# Nanobody mutations against a Marinobacter peptidase M15A domain protein

A phenylalanine on a target helix sits at the centre of this site, with several nanobody side chains gathered around its ring. The target is a peptidase M15A C-terminal domain-containing protein from Marinobacter sp.

Target sequence: MIDWSDYPNFTEAEMRCKGFAKGLCSCGGQADMKPSFMMTLQRVRNAFGRPMVVNSGFRCPDYDKFLGGAGIHPKGRAADIRVSGENAYHLLGCAYAMDVWGIGLKQHGPWPGRFMHLDTMSGPKRPRIWSYT

Starting nanobody: QVQLQESGGGLVQAGGSLRLSCAASGTISSIYATGWYRQAPGKERELVASITDDDKTNYADSVKGRFTISRDNAKNTVYLQMNSLKPEDTAVYYCAVVQPDGDYRGDSTTYWGQGTQVTVSS

Folding the sequences together gives this model.
């Protein structure tokens, strides 16, 4: 059970699986984030010193599959942050400094749709930076 | 607004095949993903198959090897080919599409079709 007061810049609501409200899954709006990931994310937020808009935190397996995901968000170790331009540059540096080993970049197309995926996954495919199409 | 029209449902004997179609029309900008869901009486709606804008596919374990999802971009249509049908595949099948209004992974609009009945007799 996560104590959200330990992560003052983030809320359970913003981390809830967004597929449930859309009828795309039956998870009830789970927010099963790992405390170790949330601690890292809070450390990144502290170093970044600016608001971090969470586009996606937890995804239940069904919603992640529907979106073509790789099974990372269902593990509670990832968040997609809405960010572009100078803020994306600085966020990347903070994430690197805090040993965020999974970094996915969507920094093309219209600015409102740009984001950065951050995860604390490990194993043979980490550390890794990649671009979304 | 996007309108979805499912077709191709019906009655079929076990072992038979059906092909469902989901045709999208209206204000079509871009679509992240299209999926087929089914709901049997007394059960919750479940994902059967989905396909993304870069052709990644996913299937429920119960249909792998029997069902194939595909896309025809020229017709804005997604198909579900259902082979080796079993009585337990009996359900109303719904098409759902996710269309972004910002970040396709977080903020998006979802549209649902009206459903098409599939009945598999033994």
């Amino acid at each position: 059970m996560i104590d959200w007061s330990d992560y003052p810049n983030f809320t359970e609501a913003e981390m809830r699986c967004k597929g449930f409200a859309k009828g795309l899954c039956s998870c009830g709006g789970q927010a099963d984030m790992k405390p170790s990931f949330m601690m890292t994310l809070q450390r990144v937020r502290n170093a970044f010193g600016r608001p971090m808009v969470v586009n996606s935190g937890f995804r239940c397996p069904d919603y992640d599959k529907f979106l073509g995901g790789a099974g990372i968000h269902p593990k509670g170790r990832a968040a997609d942050i809405r960010v572009s331009g100078e803020n994306a540059y600085h966020l990347l540096g903070c994430a690197y400094a805090m040993d965020v080993w999974g970094i996915g970049l969507k920094q093309h197309g219209p600015w409102p749709g740009r984001f950065m995926h951050l995860d604390t996954m490990s194993g043979p495919k980490r550390p890794r930076i990649w671009s979304y199409t | 607004q996007v309108q979805l029209q499912e077709s191709g449902g019906g009655l079929v004997q076990a072992g038979g095949s059906l092909r469902l179609s989901c045709a999208a029309s209206g204000t079509i900008s871009s679509i992240y993903a299209t999926g087929w869901y089914r709901q049997a009486p007394g059960k919750e709606r479940e994902l059967v198959a989905s396909i993304t804008d870069d052709d990644k596919t996913n299937y429920a374990d119960s249909v792998k090897g029997r069902f194939t999802i595909s896309r025809d971009n020229a017709k804005n249509t997604v198909y579900l080919q259902m082979n080796s049908l079993k009585p337990e595949d009996t359900a109303v099948y719904y098409c759902a599409v996710v269309q972004p209004d910002g970040d396709y992974r977080g903020d998006s609009t979802t549209y649902w079709g009206q459903g098409t009945q599939v009945t598999v007799s033994s």

All structures and binding effects here are computed predictions, not laboratory measurements. Numbering is sequential along each chain, not by an antibody scheme.

That phenylalanine is Phe66, and target Lys22 and Leu24 form a neighbouring patch. Each step mutates the template, the best nanobody so far, and is compared with it.

## Ser50Asp and Ser108Leu

Ser50 in CDR2 rests against target Phe66, and Ser108 in CDR3 hydrogen-bonds to target Lys22. Predicted affinity falls sharply, and the template stays. No reliable pose emerges. Burying a charge beside the ring may be costly, though either mutation could be responsible.

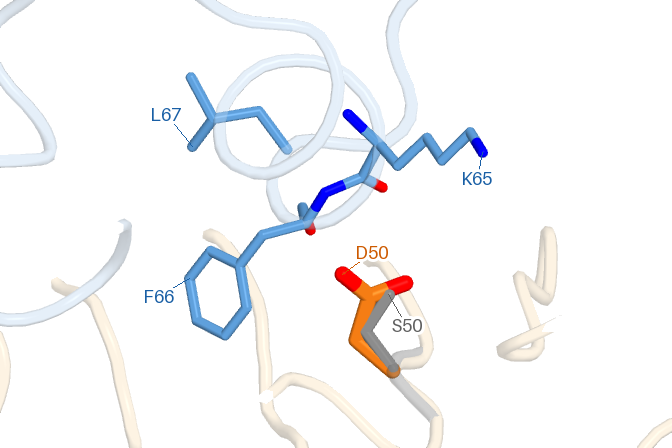
Ser50Asp overlaid on the template's pose near target Lys65, Phe66 and Leu67, with the old side chain gray, the new one orange and target residues blue. In every panel, a dashed line is a polar contact in that particular model; a bond that most other predictions lack is treated as absent in the text.

## Ala33Ser, Val98Ile, Gly102Asp and Asp103Gly

Ala33 in CDR1 and Val98 in CDR3 contact target Phe66, while CDR3's Gly102 and Asp103 graze target Gly113. The variant is expected to be a stronger binder and becomes the template. Ser33 adds a hydrogen bond to the Phe66 backbone, Ile98 also reaches target Lys22 and Leu67, and Asp102 forms a salt bridge with target Arg82. Any of these may contribute.

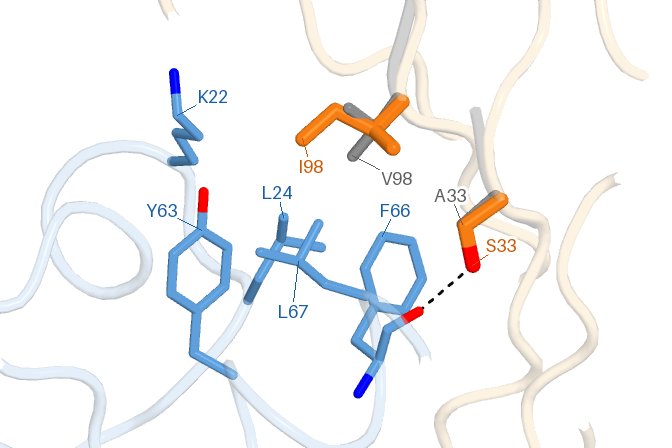
Val98Ile and Ala33Ser with target Lys22, Phe66 and Leu67.

## Thr52Ser and Tyr104His

Thr52 in CDR2 brushes target residues 66–68, and Tyr104 in CDR3 skims target Lys106, Gly113 and Phe115. The pair brings a large predicted loss and is dropped. The model cannot place the variant with confidence, which such faint original contacts do not explain.

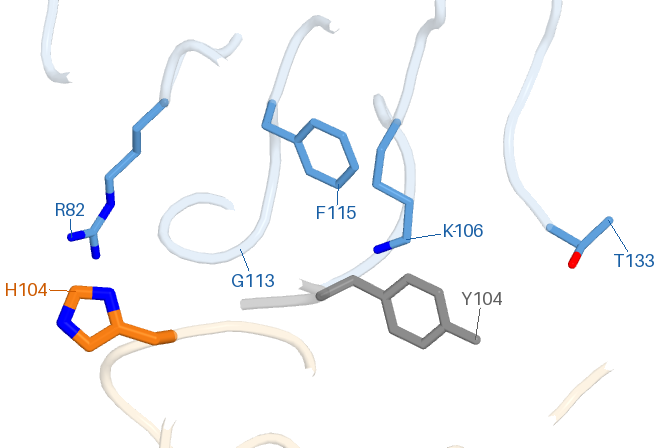
Tyr104His overlaid on the template's pose near target Lys106, Gly113 and Phe115.

## Tyr32His and Pro100Glu

Tyr32 in CDR1 lies against target Leu67 and hydrogen-bonds to its backbone, while Pro100 in CDR3 has no lasting target contact. Predicted affinity rises, and both mutations are kept. His32 repeats the tyrosine's contacts and Glu100 finds no steady partner, so the cause is unclear.

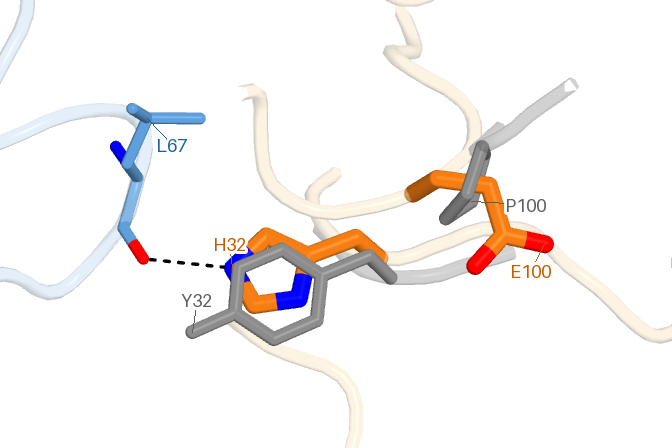
Tyr32His and Pro100Glu with target Leu67.

## Ser33Gly and Gly35Asn

In CDR1, Ser33 touches and hydrogen-bonds to target Phe66, which Gly35 only just reaches. By the model, this variant is far less likely to bind, and it is discarded. It has no dependable pose. Losing the hydroxyl or crowding the ring are plausible causes.

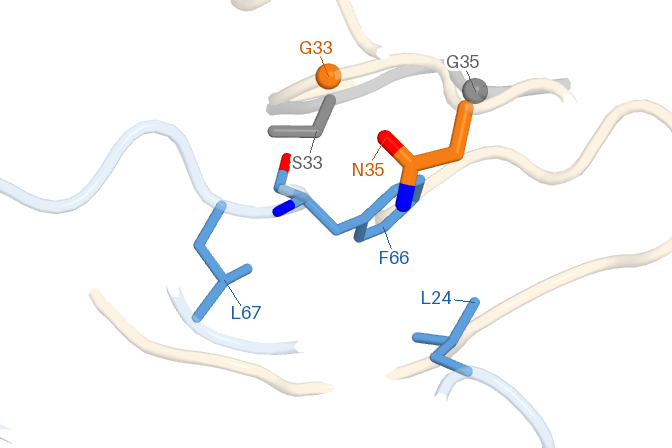
Ser33Gly and Gly35Asn overlaid on the template's pose near target Leu24, Phe66 and Leu67.

## Tyr104Asn, Gly106Ile and Thr110Ala

In CDR3, Tyr104 meets target Gly113, Gly106 grazes target Lys18 and Asn55, and Thr110 rests on target Leu24. The modelled interaction gets stronger, making this the template. Ile106 packs against Asn55 and Ala110 against target Lys22 and Leu24, while Asn104 makes only light contact. The added packing may account for the gain.

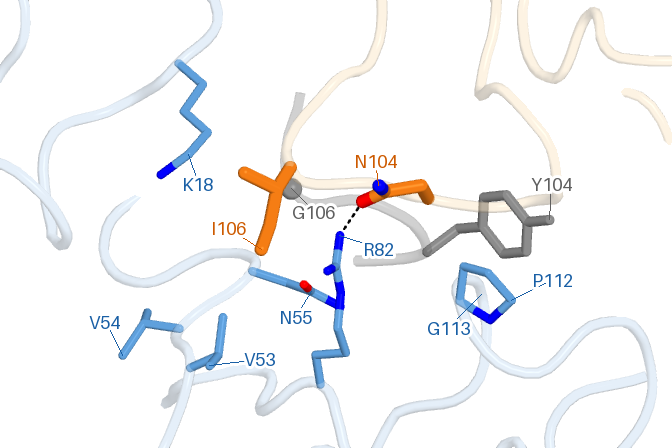
Tyr104Asn and Gly106Ile with target Lys18, Asn55 and Gly113.

## Ala96Trp and Gly103Thr

In CDR3, Ala96 lightly touches target Leu24 and Phe66, and Gly103 skims target Gly113. Predicted affinity falls steeply, so neither mutation is kept. The pose is uncertain. Tryptophan may be too bulky here, or the loop may need glycine's flexibility.

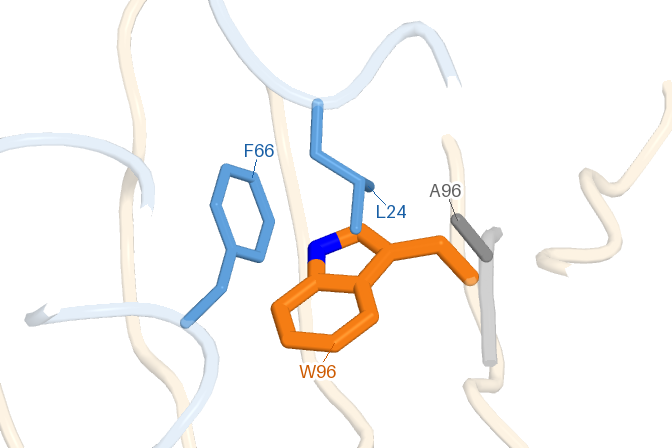
Ala96Trp with target Leu24 and Phe66.

## Asp107Leu and Ser108Gly

These CDR3 residues make marginal contacts, Asp107 with target Arg82 and Ser108 with target Lys22 and Tyr63. The result is a predicted gain, and both mutations carry forward. The Gly108 backbone hydrogen-bonds to Lys22, which Leu107 grazes, and framework Leu47 gains contacts with target Asp62 and Lys65. Glycine may let the loop, and with it the nanobody, settle differently.

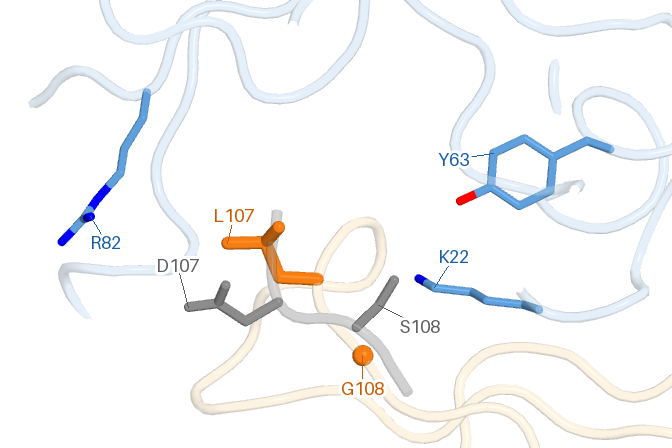
Ser108Gly and Asp107Leu with target Lys22, Tyr63 and Arg82.

## Thr34Met

Thr34 in CDR1 scarcely reaches target Phe66. Predicted affinity is essentially unchanged, and the template keeps threonine. Met34 is just as peripheral, which suggests this side chain matters little to the interface.

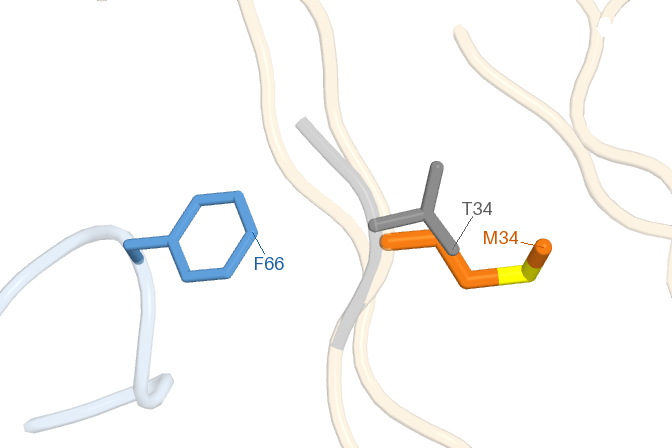
Thr34Met with target Phe66.

## Ser50Asn, Thr52Ser and Gly103Leu

Ser50 sits against target Phe66 and hydrogen-bonds to the backbone of target Lys65. Thr52 brushes target residues 66–68, and the Gly103 backbone bonds to target Lys106. The variant is expected to be a much weaker binder and is set aside. Asn50 adds a bond to the Phe66 backbone, but Leu103 lacks the Lys106 bond, and framework Leu47 loses target Asp62 and Lys65. Larger residues at 50 or 103 may disturb the fit.

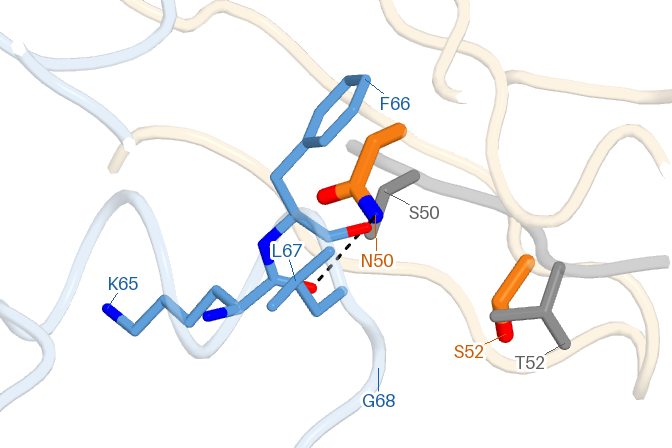
Ser50Asn and Thr52Ser with target Lys65, Phe66, Leu67 and Gly68.

## Arg105Pro

Arg105 in CDR3 holds its positive charge close to target Arg59. Predicted affinity rises, and proline joins the template. Pro105 only grazes target Lys22 and Leu67, but binder Lys56 and Asn104 gain hydrogen bonds to the backbones of target Gly69 and Gly113, respectively, while binder Asp102 loses its Gly113 bond. Relief of charge repulsion is a likely reason, perhaps helped by a stiffer loop.

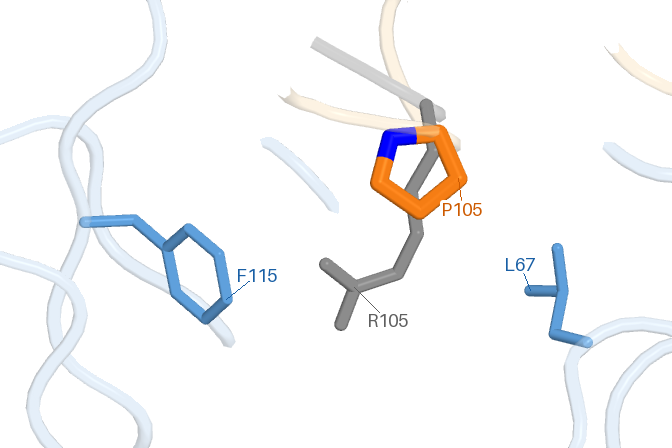
Arg105Pro with target Leu67 and Phe115.

## Thr34Tyr, Lys56Gln, Asn104Arg and Ile106Gln

Thr34 skims target Phe66, and CDR2's Lys56 bonds to the target backbone at Gly68 and Gly69. Asn104 bonds to target Gly113, and Ile106 lies against target Asn55, Ser56 and Tyr63. The modelled interaction gets weaker, and the template stands. Gln106 gains a hydrogen bond to target Asp80, but Gln56 loses Gly69, and Arg104 gives up Gly113 and sits near target Arg82. Repulsion and lost bonds may outweigh the new contacts.

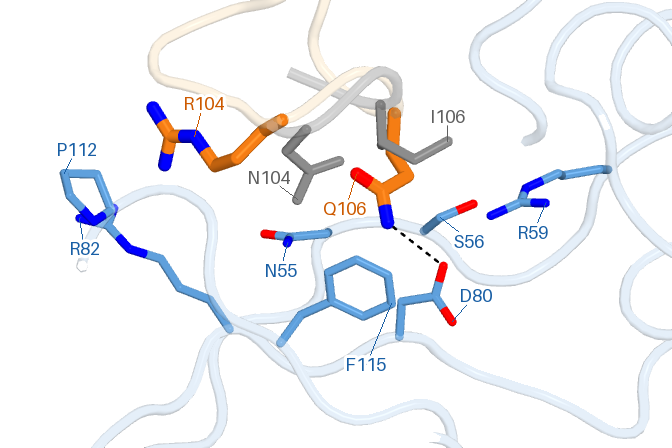
Ile106Gln and Asn104Arg with target Asn55, Asp80 and Arg82.

## Ser33Ala, Thr52Ile and Ile98Leu

Ser33 bonds to the backbone of target Phe66, Thr52 brushes target Leu67 and Gly68, and Ile98 contacts target Lys22, Phe66 and Leu67. A large predicted loss follows, and the set is rejected. Ala33 cannot make the hydrogen bond, Leu98 loses Leu67, and Ile52 stays peripheral. A looser hold on this helix is a possible cause.

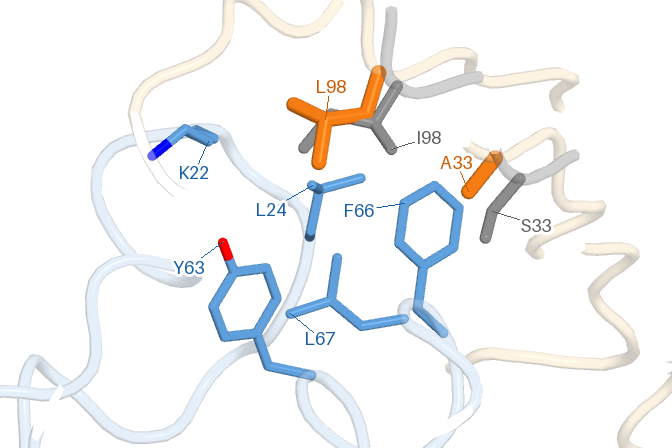
Ile98Leu and Ser33Ala with target Lys22, Phe66 and Leu67.

## Gly35Ile, Asp102Ile and Gly103Gln

Gly35 just reaches target Phe66, Asp102 rests on target Pro110 and Pro112, and the Gly103 backbone bonds to target Lys106. The model rates the variant less likely to bind, so it is not kept. All the new side chains pack against the target, but binder Ser33 loses its Phe66 packing and framework Glu44 lets go of target Ser26. The added bulk may displace existing contacts.

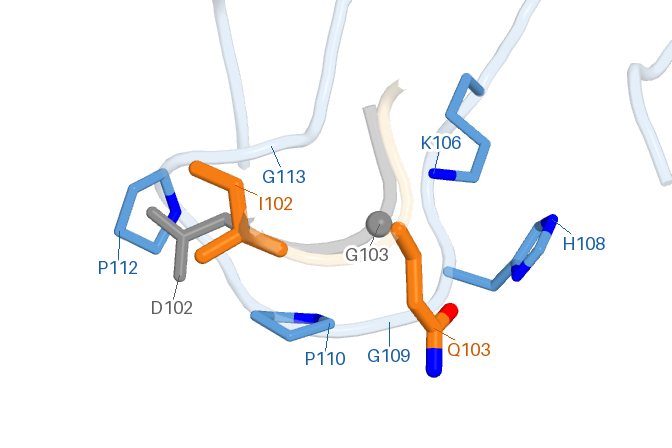
Asp102Ile and Gly103Gln with target Lys106, Pro110 and Pro112.

## Ile98Val and Ile106Tyr

Ile98 contacts target Lys22, Phe66 and Leu67. Ile106 meets target Asn55, Ser56 and Tyr63, and its backbone bonds to Lys22. Predicted affinity holds about level, and the template keeps both isoleucines. Val98 retains only Phe66, while Tyr106 shifts to target Arg59, Leu67 and Phe115, possibly making up for the smaller valine.

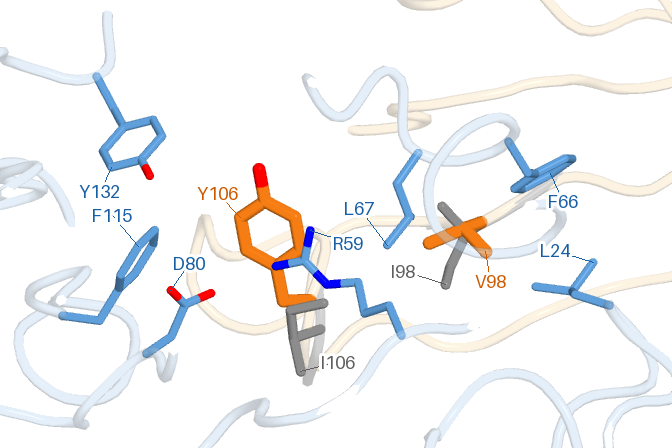
Ile106Tyr and Ile98Val with target Arg59, Phe66, Leu67 and Phe115.

## The resulting nanobody

The best design is the template established by Arg105Pro. It has a confidently modelled interface and is expected to be a much stronger binder than the starting nanobody.

Final sequence: QVQLQESGGGLVQAGGSLRLSCAASGTISSIHSTGWYRQAPGKERELVASITDDDKTNYADSVKGRFTISRDNAKNTVYLQMNSLKPEDTAVYYCAVIQEDDGNPILGTAYWGQGTQVTVSS

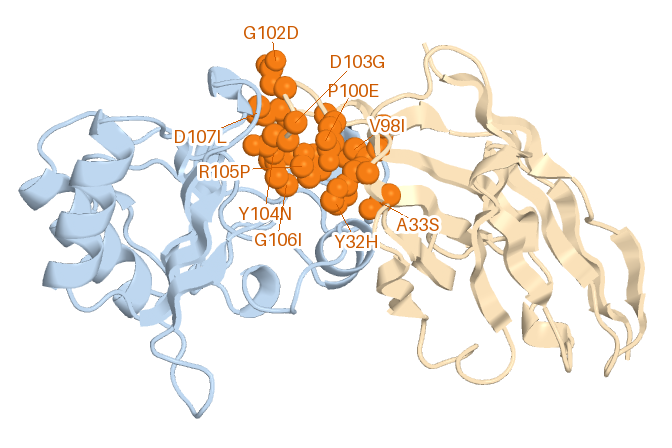
The final complex, with the target pale blue, the binder pale orange and side chains that differ from the start as orange spheres.

## What this target wants

The predictions favor a close fit around target Phe66, supplied by binder Ser33, Tyr37, Leu47, Ser50 and Ile98. Small hydroxyl side chains suit positions 33 and 50, and a beta-branched hydrophobic one suits 98. Binder His32, Lys56 and Asn58 add hydrogen bonds to the nearby target backbone, while binder Ala110 and Trp112 cover the patch at target Lys22 and Leu24.

In CDR3, the predictions favor glycines at 103 and 108, whose backbones bond to target lysines, along with asparagine at 104, proline at 105 and a sizeable hydrophobic residue at 106.

They disfavor positive charge near target Arg59 or Arg82, added bulk at binder positions 35, 50, 96 and 103, and loss of the Ser33 hydroxyl. Every variant replacing binder Thr52 also fares poorly, for no evident reason. Among the gains only Arg105Pro is isolated, so the other preferences are inferred from contacts and grouped mutations.